# Side-chain replacements in a minibinder against ribosomal protein uS9

Target, the bacterial small ribosomal subunit protein uS9: MLELGAQETKIIHEVGSRKTARVKVWLRYPGEGKIIVNDKPMEEYFGGRTFFHVIARKPLELTGMKDQVDIIADAIGGGVSAQAQALAHGISKALTVLNPDLRSILKKEGLLKRDPREKERKKYGLKRARRAPQYSKR

Starting binder, a 77-residue minibinder: QEEEDRRREAYFEGFLRGAEARRPRMSAESRELLRDFRLVMRPLEVWELSPENKQYLFDRLAPLVRRLERAARREAQ

Predicted starting complex, target first:
């Protein structure tokens, strides 16, 4: 866990995407489990469609962080379903920055997808991590 | 102390409004700096933050102001 001097609060920004939907995510740790989407509580933004609430909360549920972080999300583009998926993607990326040990469970569930930009891929150095195919095609 | 933090917040908010008004005439570099500025401002607009958390965000905003001002002077020439 990264320290911010005496307060130990961390604020992380990531962007999630799905189709044409993009969601800018800010994660605050520690938090109270509040999620604000486009200046509204998440439940109000997605309305009575609880399926979208489940999608958006999945990374938090899988990692046990549901009541320990606060989320701000600014969603643009795409439909509501794509936005919920983009929100889940952005939250998953932010959780991985908060605690790298969470990456494996989030990746296993398909909640961390590759950034499509090739230059950012070079910056991350992911090519070396994927050298395993020498002995197997998987 | 809280009054000083409120003054700093108002300063940065005013700076953002001025930059947004100039956005259509900005270079790509300046628009990217403005995007970064908006990203840092967002928690200040939404969350109740401790003085330490506000200071953390102010420390990220101040260099962006300087870079945007420098870019604006270059672009005016």
């Amino acid at each position: 866990m990264l320290e911010l001097g005496a307060q130990e609060t961390k604020i992380i920004h990531e962007v999630g995407s799905r189709k044409t939907a993009r969601v800018k995510v800010w994660l605050r740790y520690p938090g109270e489990g509040k999620i604000i989407v486009n200046d509204k509580p998440m439940e109000e933004y997605f309305g009575g469609r609880t399926f979208f609430h489940v999608i958006a909360r999945k990374p938090l549920e899988l990692t046990g962080m549901k009541d320990q972080v606060d989320i701000i999300a600014d969603a643009i583009g795409g439909g509501v379903s794509a936005q919920a998926q983009a929100l889940a993607h952005g939250i998953s990326k932010a959780l991985t920055v908060l605690n790298p040990d969470l990456r494996s469970i989030l990746k296993k569930e398909g909640l961390l997808k590759r950034d499509p930009r090739e230059k950012e891929r070079k910056k991350y150095g992911l090519k070396r991590a994927r050298r395993a195919p020498q002995y197997s095609k998987r | 102390q809280e009054e000083e933090d409120r003054r700093r917040e108002a300063y940065f908010e005013g700076f953002l409004r001025g930059a947004e008004a100039r956005r259509p005439r900005m270079s790509a570099e300046s628009r990217e700096l403005l995007r970064d500025f908006r990203l840092v401002m967002r928690p200040l607009e939404v969350w109740e933050l401790s003085p330490e958390n506000k200071q953390y965000l102010f420390d990220r905003l101040a260099p962006l102001v300087r870079r945007l001002e420098r870019a604006a002077r270059r672009e005016a020439q």

The site lies mainly on the target's strands, which contribute Ile11, His13, Lys24, Trp26 to Arg28, and Asp70 to Ile76. Loops add Thr9, Asn38 and Asp39. The binder meets this surface with its second and third helices and the loop between them.

Every structure and binding effect described here is a computational prediction, not a measurement. Each step modifies the best design so far, called the parent.

## Step 1. Leu57Tyr

Leu57, in the binder's third helix, rests against target Ile11. Could Leu57Tyr cost the binder some of its grip?

Result: Yes, the predicted grip loosens greatly, and the starting design remains the parent. No reliable binding arrangement emerges. A rigid ring with a polar tip may fit poorly where leucine meets Ile11.

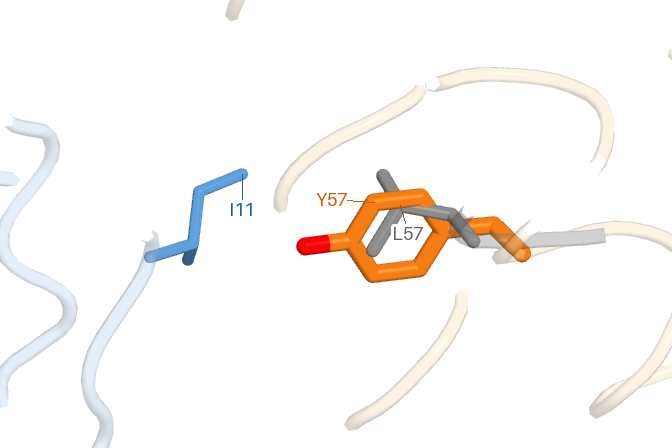
Leu57Tyr beside target Ile11, with the old side chain gray, the new one orange and target residues blue, as in all the close-ups. In every panel, a dashed line is a polar contact in that particular model; the text goes by what most predictions agree on, which may be fewer bonds.

## Step 2. Glu69Arg

Glu69, in the binder's third helix, has no lasting contact with the target. For binding, is Glu69Arg one to keep or toss?

Result: Keep; predicted binding improves greatly, and this becomes the parent. Arg69 also stays clear of the target, but the binder settles differently. Its Arg35 gains a salt bridge to target Asp74, a hydrogen bond to the Ala75 backbone and contact with Ile76, while its Arg42 lets go of Trp26 and Asp74. The charge reversal presumably acts indirectly, by a route the contacts do not reveal.

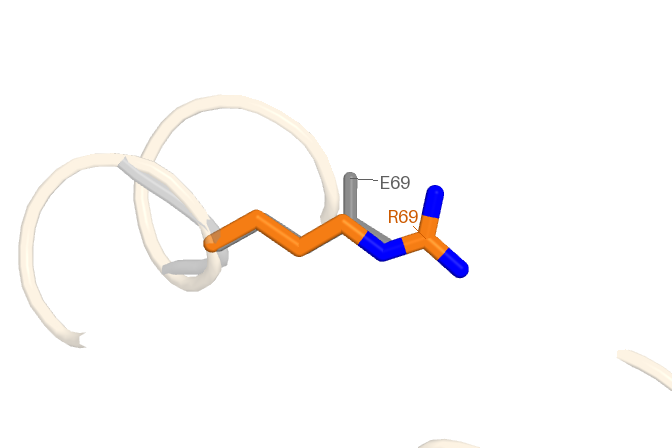
Glu69Arg with the two binders superimposed and no target residue near enough to draw.

## Step 3. Asn53Gln

In this parent, Asn53 of the third helix hydrogen-bonds to the backbone of target Thr9 and touches Ile11. Is Asn53Gln expected to increase affinity?

Result: No; a large decrease is expected, and the parent stays. Glutamine retains both interactions and adds further hydrogen bonding and packing with Thr9, so the contacts do not explain the loss. Perhaps the longer side chain fits only with strain.

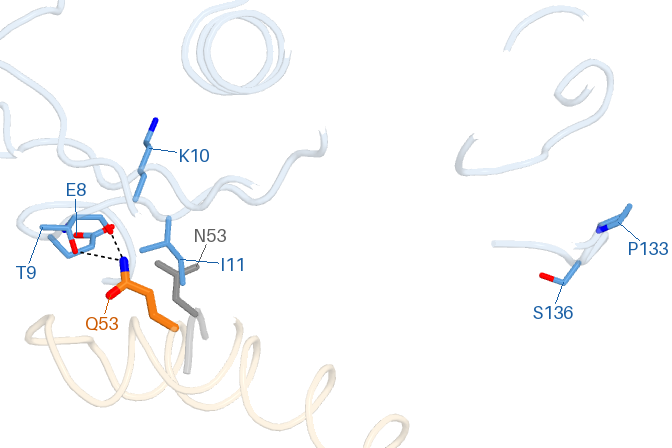
Arounding target residues Glu8, Thr9, Lys10 and Ile11 frame Asn53Gln.

## Step 4. Arg60Phe

Arg60, in the binder's third helix, lies against target His13 and Trp26. Is binding worse or better with Arg60Phe?

Result: Worse, by prediction, so the parent stays. Phenylalanine touches the same residues, but the backbone of binder Leu39 loses its hydrogen bond to Trp26. Arginine's flexible, positively charged side chain may suit these rings better than a hydrophobic one does.

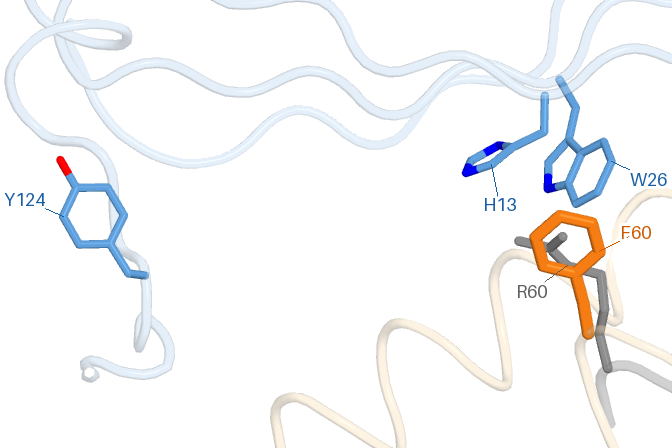
Arg60Phe with target His13, Trp26 and Tyr124.

## Step 5. Trp47Met and Leu49Phe

Both positions lie in the binder's loop. Trp47 contacts target Ile11, Trp26 to Arg28, and Asp70 to Ile72, whereas Leu49 only grazes Ala6 and Ile11. Could Trp47Met with Leu49Phe weaken the grip?

Result: Yes, the modelled grip loosens sharply, and the pair is dropped. The binder cannot be placed with any certainty. Losing the broad tryptophan ring is a plausible cause, though its effect cannot be separated from that of Phe49.

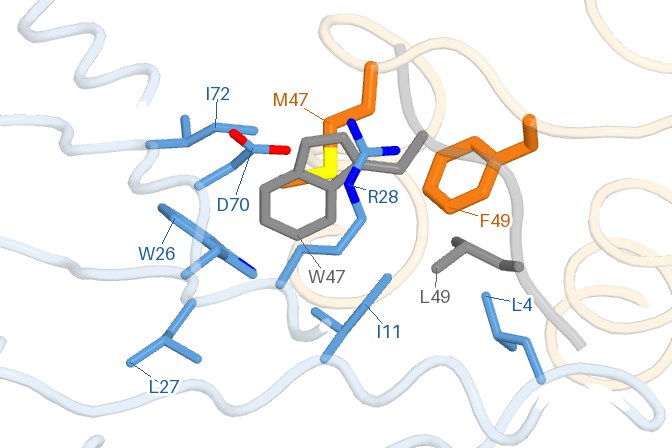
Trp47Met and Leu49Phe among target residues including Ile11, Trp26, Arg28 and Ile72.

## Step 6. Leu49Met and Arg60Leu

Binder Leu49 brushes target Ala6 and Ile11, and Arg60 meets His13 and Trp26. Keep or toss Leu49Met with Arg60Leu?

Result: Toss; predicted binding worsens greatly. Met49 sits more firmly against Ile11, but Leu60 reaches only Trp26. The binder also moves, and its Leu57 loses Ile11. This fits a preference for arginine at 60, although either replacement could be responsible.

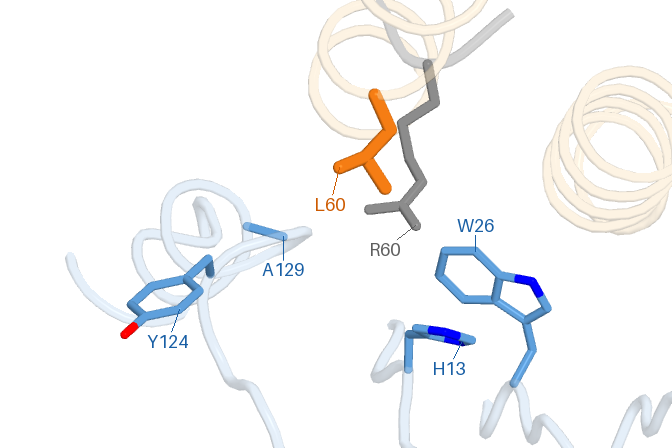
Arg60Leu with target His13, Trp26, Tyr124 and Ala129.

## Step 7. Asp36Pro and Glu48Tyr

Asp36, in the binder's second helix, forms a salt bridge with target Lys24. Glu48, in the loop, lightly touches Thr9 and Arg28. Are Asp36Pro and Glu48Tyr together expected to raise affinity?

Result: No; a large decrease is expected, and the parent stays. The prediction yields no dependable complex. Proline removes the charge that pairs with Lys24 and tends to disrupt helices, but the tyrosine may contribute too.

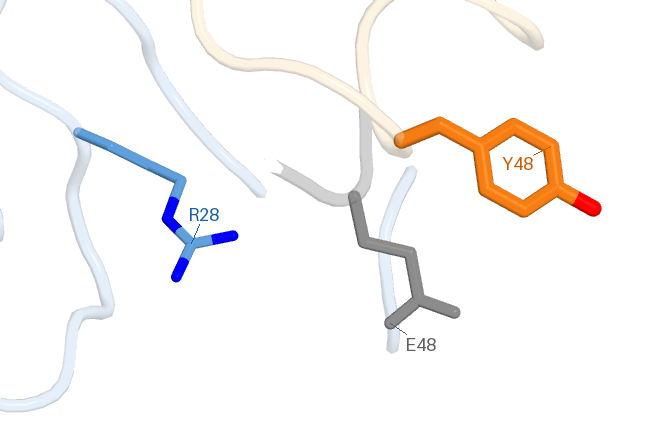
Glu48Tyr near target Arg28, with the variant superimposed on the parent.

## Step 8. Val40Lys

Val40, in the binder's second helix, just reaches target Trp26. Is binding worse or better with Val40Lys?

Result: Predicted binding is worse, and valine stays. Lysine makes similarly faint contact, while binder Arg60 loses its contact with Trp26. A long, positive side chain may disturb the packing around that ring without adding anything useful.

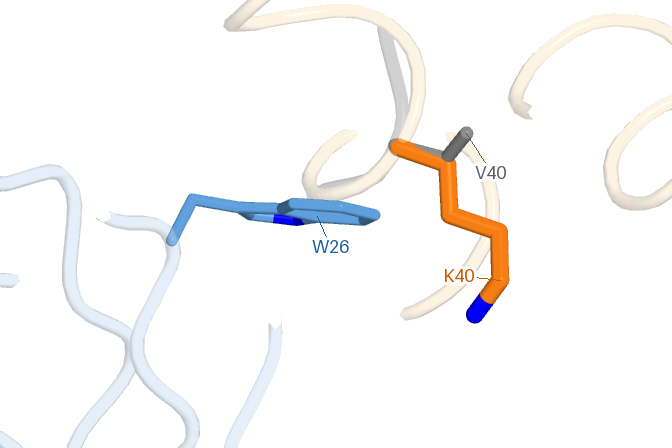
Val40Lys beside target Trp26.

## Step 9. Leu49Gly

Leu49, in the binder's loop, has only glancing contact with target Ala6 and Ile11. Could Leu49Gly cost the binder some grip?

Result: Yes, the predicted grip is far looser, so the parent stays. No trustworthy placement is found. Such light contacts hardly account for this, which suggests that leucine helps shape the loop carrying Trp47 and that glycine leaves it too flexible.

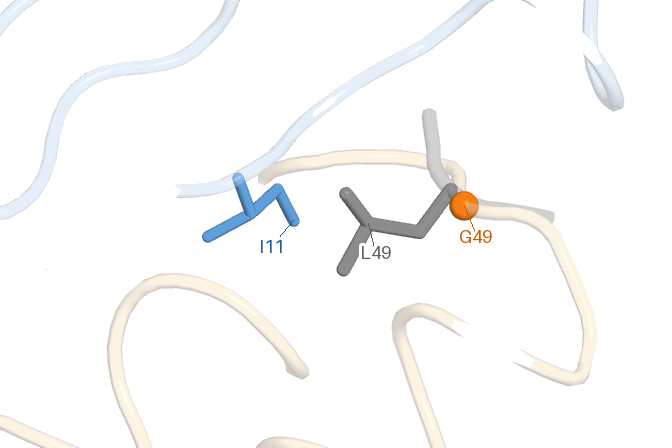
Leu49Gly near target Ile11.

## Step 10. Asn53Gly

Binder Asn53 links to the backbone of target Thr9 and lies against Ile11. Keep or toss Asn53Gly?

Result: Toss; computed binding worsens greatly. Glycine holds neither contact, and the binder repositions. Its Arg35 leaves target Asp74, Ala75 and Ile76, while its Arg42 returns to Trp26 and Asp74 and its Leu39 to His13, much as in the starting design. Since glutamine also fares badly, this position seems to need a polar side chain of asparagine's length.

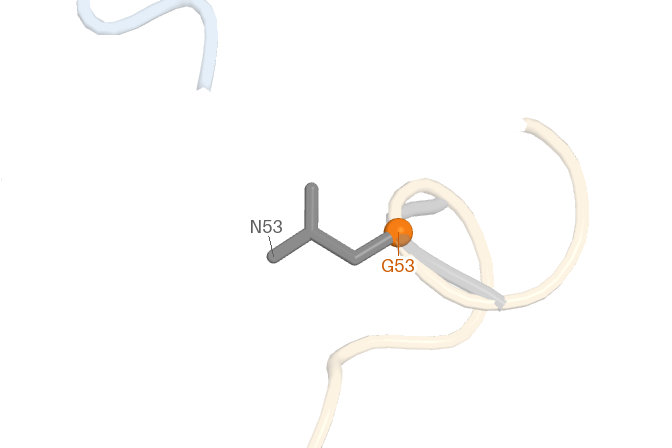
Asn53Gly with the two binders superimposed and no target residue near enough to draw.

## Step 11. Leu39Asn and Glu48Gln

Leu39, in the binder's second helix, contacts target Lys24, Trp26 and Asp74, and its backbone hydrogen-bonds to Trp26. Binder Glu48 skims Thr9 and Arg28. Are Leu39Asn and Glu48Gln together expected to increase affinity?

Result: No; little change is expected, and the parent stays. Asn39 retains Lys24 and the backbone bond, and trades packing against Trp26 and Asp74 for another hydrogen bond to Trp26. Gln48 only brushes Arg28, and binder Arg38 gains a salt bridge to target Asp39. The polar gains may offset the lost packing.

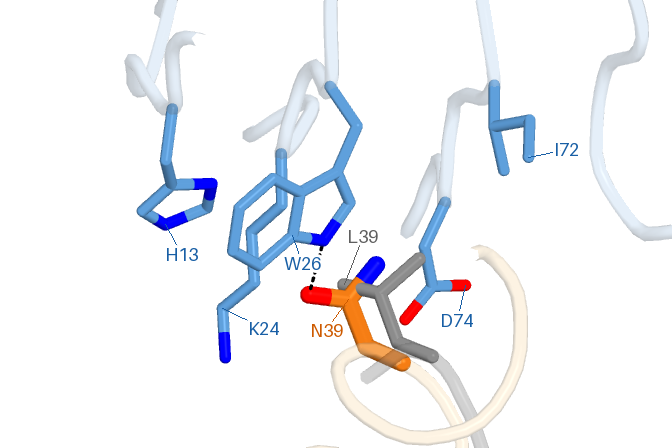
Leu39Asn with target His13, Lys24, Trp26, Ile72 and Asp74.

## Step 12. Leu49Ser

Binder Leu49 sits at the fringe of target Ala6 and Ile11. Is binding worse or better with Leu49Ser?

Result: Worse in the prediction, though less severely than with glycine, and leucine stays. Serine makes no consistent target contact. It may restrain the loop more than glycine does while lacking leucine's hydrophobic bulk.

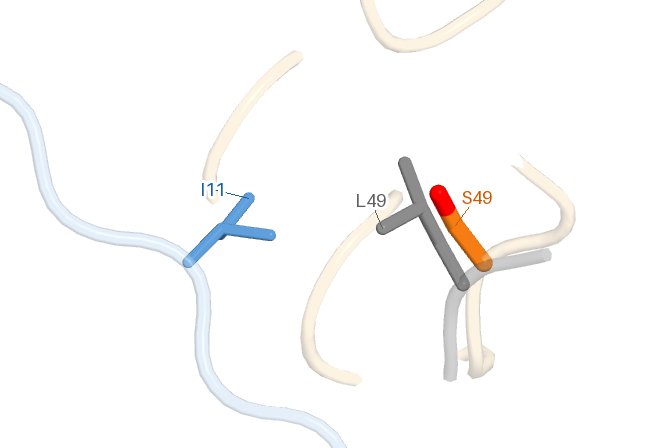
Leu49Ser near target Ile11.

## Step 13. Asp36Glu

Binder Asp36 pairs with target Lys24. Could Asp36Glu, which preserves the charge, loosen the grip?

Result: Yes, the modelled grip loosens greatly, and the parent stays. Glutamate fails to hold the salt bridge, and the binder slips as in step 10. Its Arg35 loses Asp74, Ala75 and Ile76, its Arg42 regains Trp26 and Asp74, and its Leu39 meets His13. Side-chain length apparently matters here as well as charge.

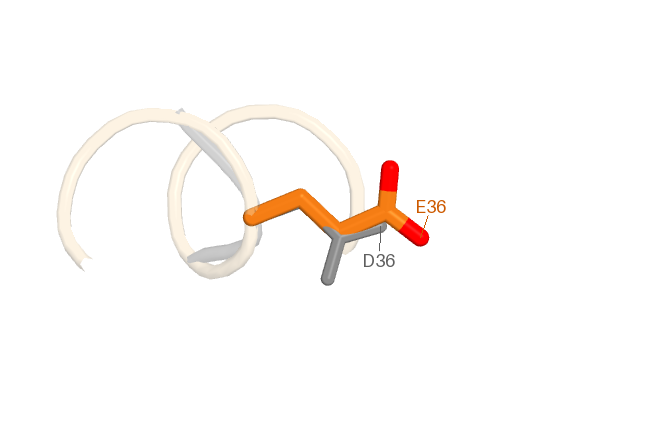
Asp36Glu with the two binders superimposed and no target residue near enough to draw.

## Step 14. Asp36Ser and Tyr56Trp

Binder Asp36 bridges to target Lys24, while Tyr56, in the third helix, leans on Ile11 and Trp26. Keep or toss Asp36Ser with Tyr56Trp?

Result: Toss; predicted binding is far worse. No convincing bound structure results. Serine cannot form the salt bridge, and tryptophan may crowd the interface, but their separate effects are unknown.

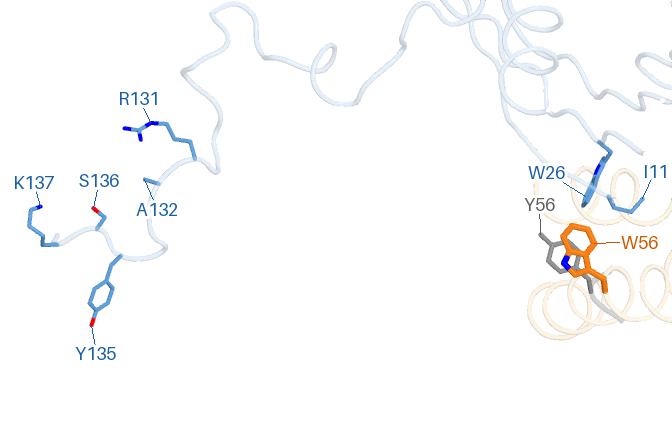
Tyr56Trp with target residues including Ile11, Trp26 and Tyr135.

## Step 15. Pro43Val and Ala72Glu

Pro43, in the binder's second helix, contacts target Trp26 and Ile72. Binder Ala72, in the third helix, does not engage the target. Are Pro43Val and Ala72Glu together expected to increase affinity?

Result: Yes, an increase is expected, and this becomes the parent. Val43 touches the same residues, and Glu72 stays off the target. Binder Leu39 loses Lys24 and its backbone bond to Trp26, and Arg42 loses Ile72, so the contacts do not explain the gain. Removing proline may relax the helix, but neither replacement is tested alone.

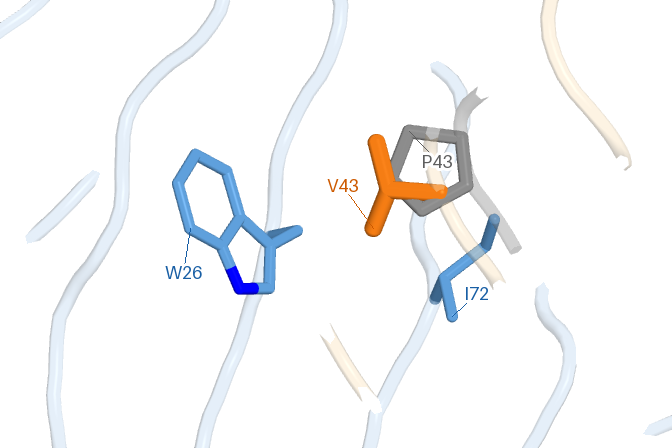
Pro43Val with target Trp26 and Ile72.

## Step 16. Val40Ala

In the new parent, binder Val40 still only grazes target Trp26. Is binding worse or better with Val40Ala?

Result: Worse, as computed, so the parent stays. Alanine loses touch with the target, and binder Arg35 no longer lies against Asp74. Binder Glu32 gains a salt bridge to Lys24, and Leu39 regains contact with it, apparently without compensating. Alanine may be too short to engage Trp26.

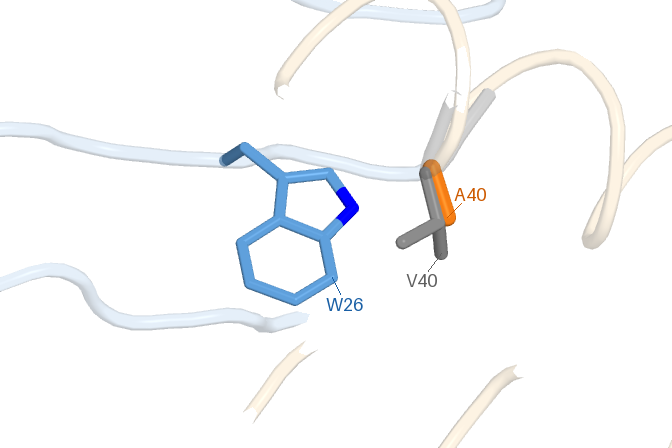
Val40Ala beside target Trp26.

## Step 17. Val40Asp

Binder Val40 makes only marginal contact with target Trp26. Could Val40Asp cost the binder some grip?

Result: No, the predicted grip tightens, and the replacement is kept. Aspartate both touches Trp26 and hydrogen-bonds to it, and binder Leu39 recovers Lys24. A short hydrogen-bond acceptor probably suits the tryptophan's ring NH, offering something valine, alanine and lysine side chains cannot.

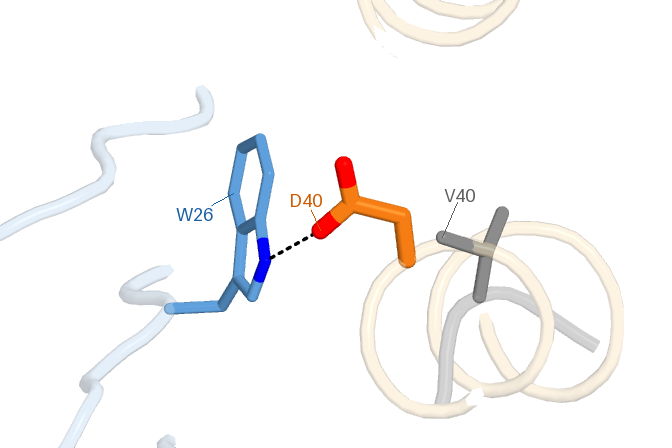
Val40Asp beside target Trp26.

## The best design

The best design carries Val40Asp, Pro43Val, Glu69Arg and Ala72Glu. It is predicted to bind far better than the starting design, and its interface is modelled with confidence.

Final sequence: QEEEDRRREAYFEGFLRGAEARRPRMSAESRELLRDFRLDMRVLEVWELSPENKQYLFDRLAPLVRRLRRAERREAQ

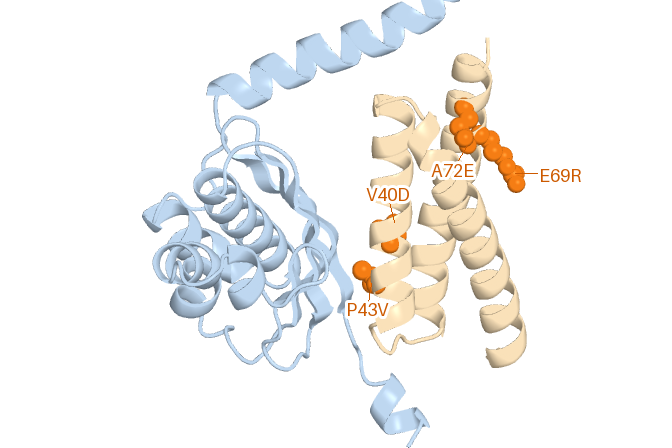
The whole final complex, with the target pale blue, the binder pale orange and the side chains that differ from the start as orange spheres.

## What this target wants from a binder

The predictions favor broad hydrophobic coverage of target Ile11, Trp26 and Ile72. Binder Trp47 spans this patch, supported by Leu39, Val43, Val46, Tyr56 and Leu57. Arg60 covers target His13 and Trp26, and Leu49 seems to support the binder's loop.

Around that patch, they favor short, precisely placed polar groups: binder Asp36 for target Lys24, Asp40 for Trp26, and Asn53 for the Thr9 backbone. Binder Arg35 engages target Asp74 to Ile76 in the preferred arrangement, which appears with Arg69, itself outside the interface.

They disfavor lengthening the side chain at binder position 36 or 53, glycine at 49 or 53, serine at 49, tyrosine at 57, phenylalanine at 60, and lysine or alanine at 40. Replacing Trp47 or Tyr56 also looks risky, although each is tested only alongside another replacement.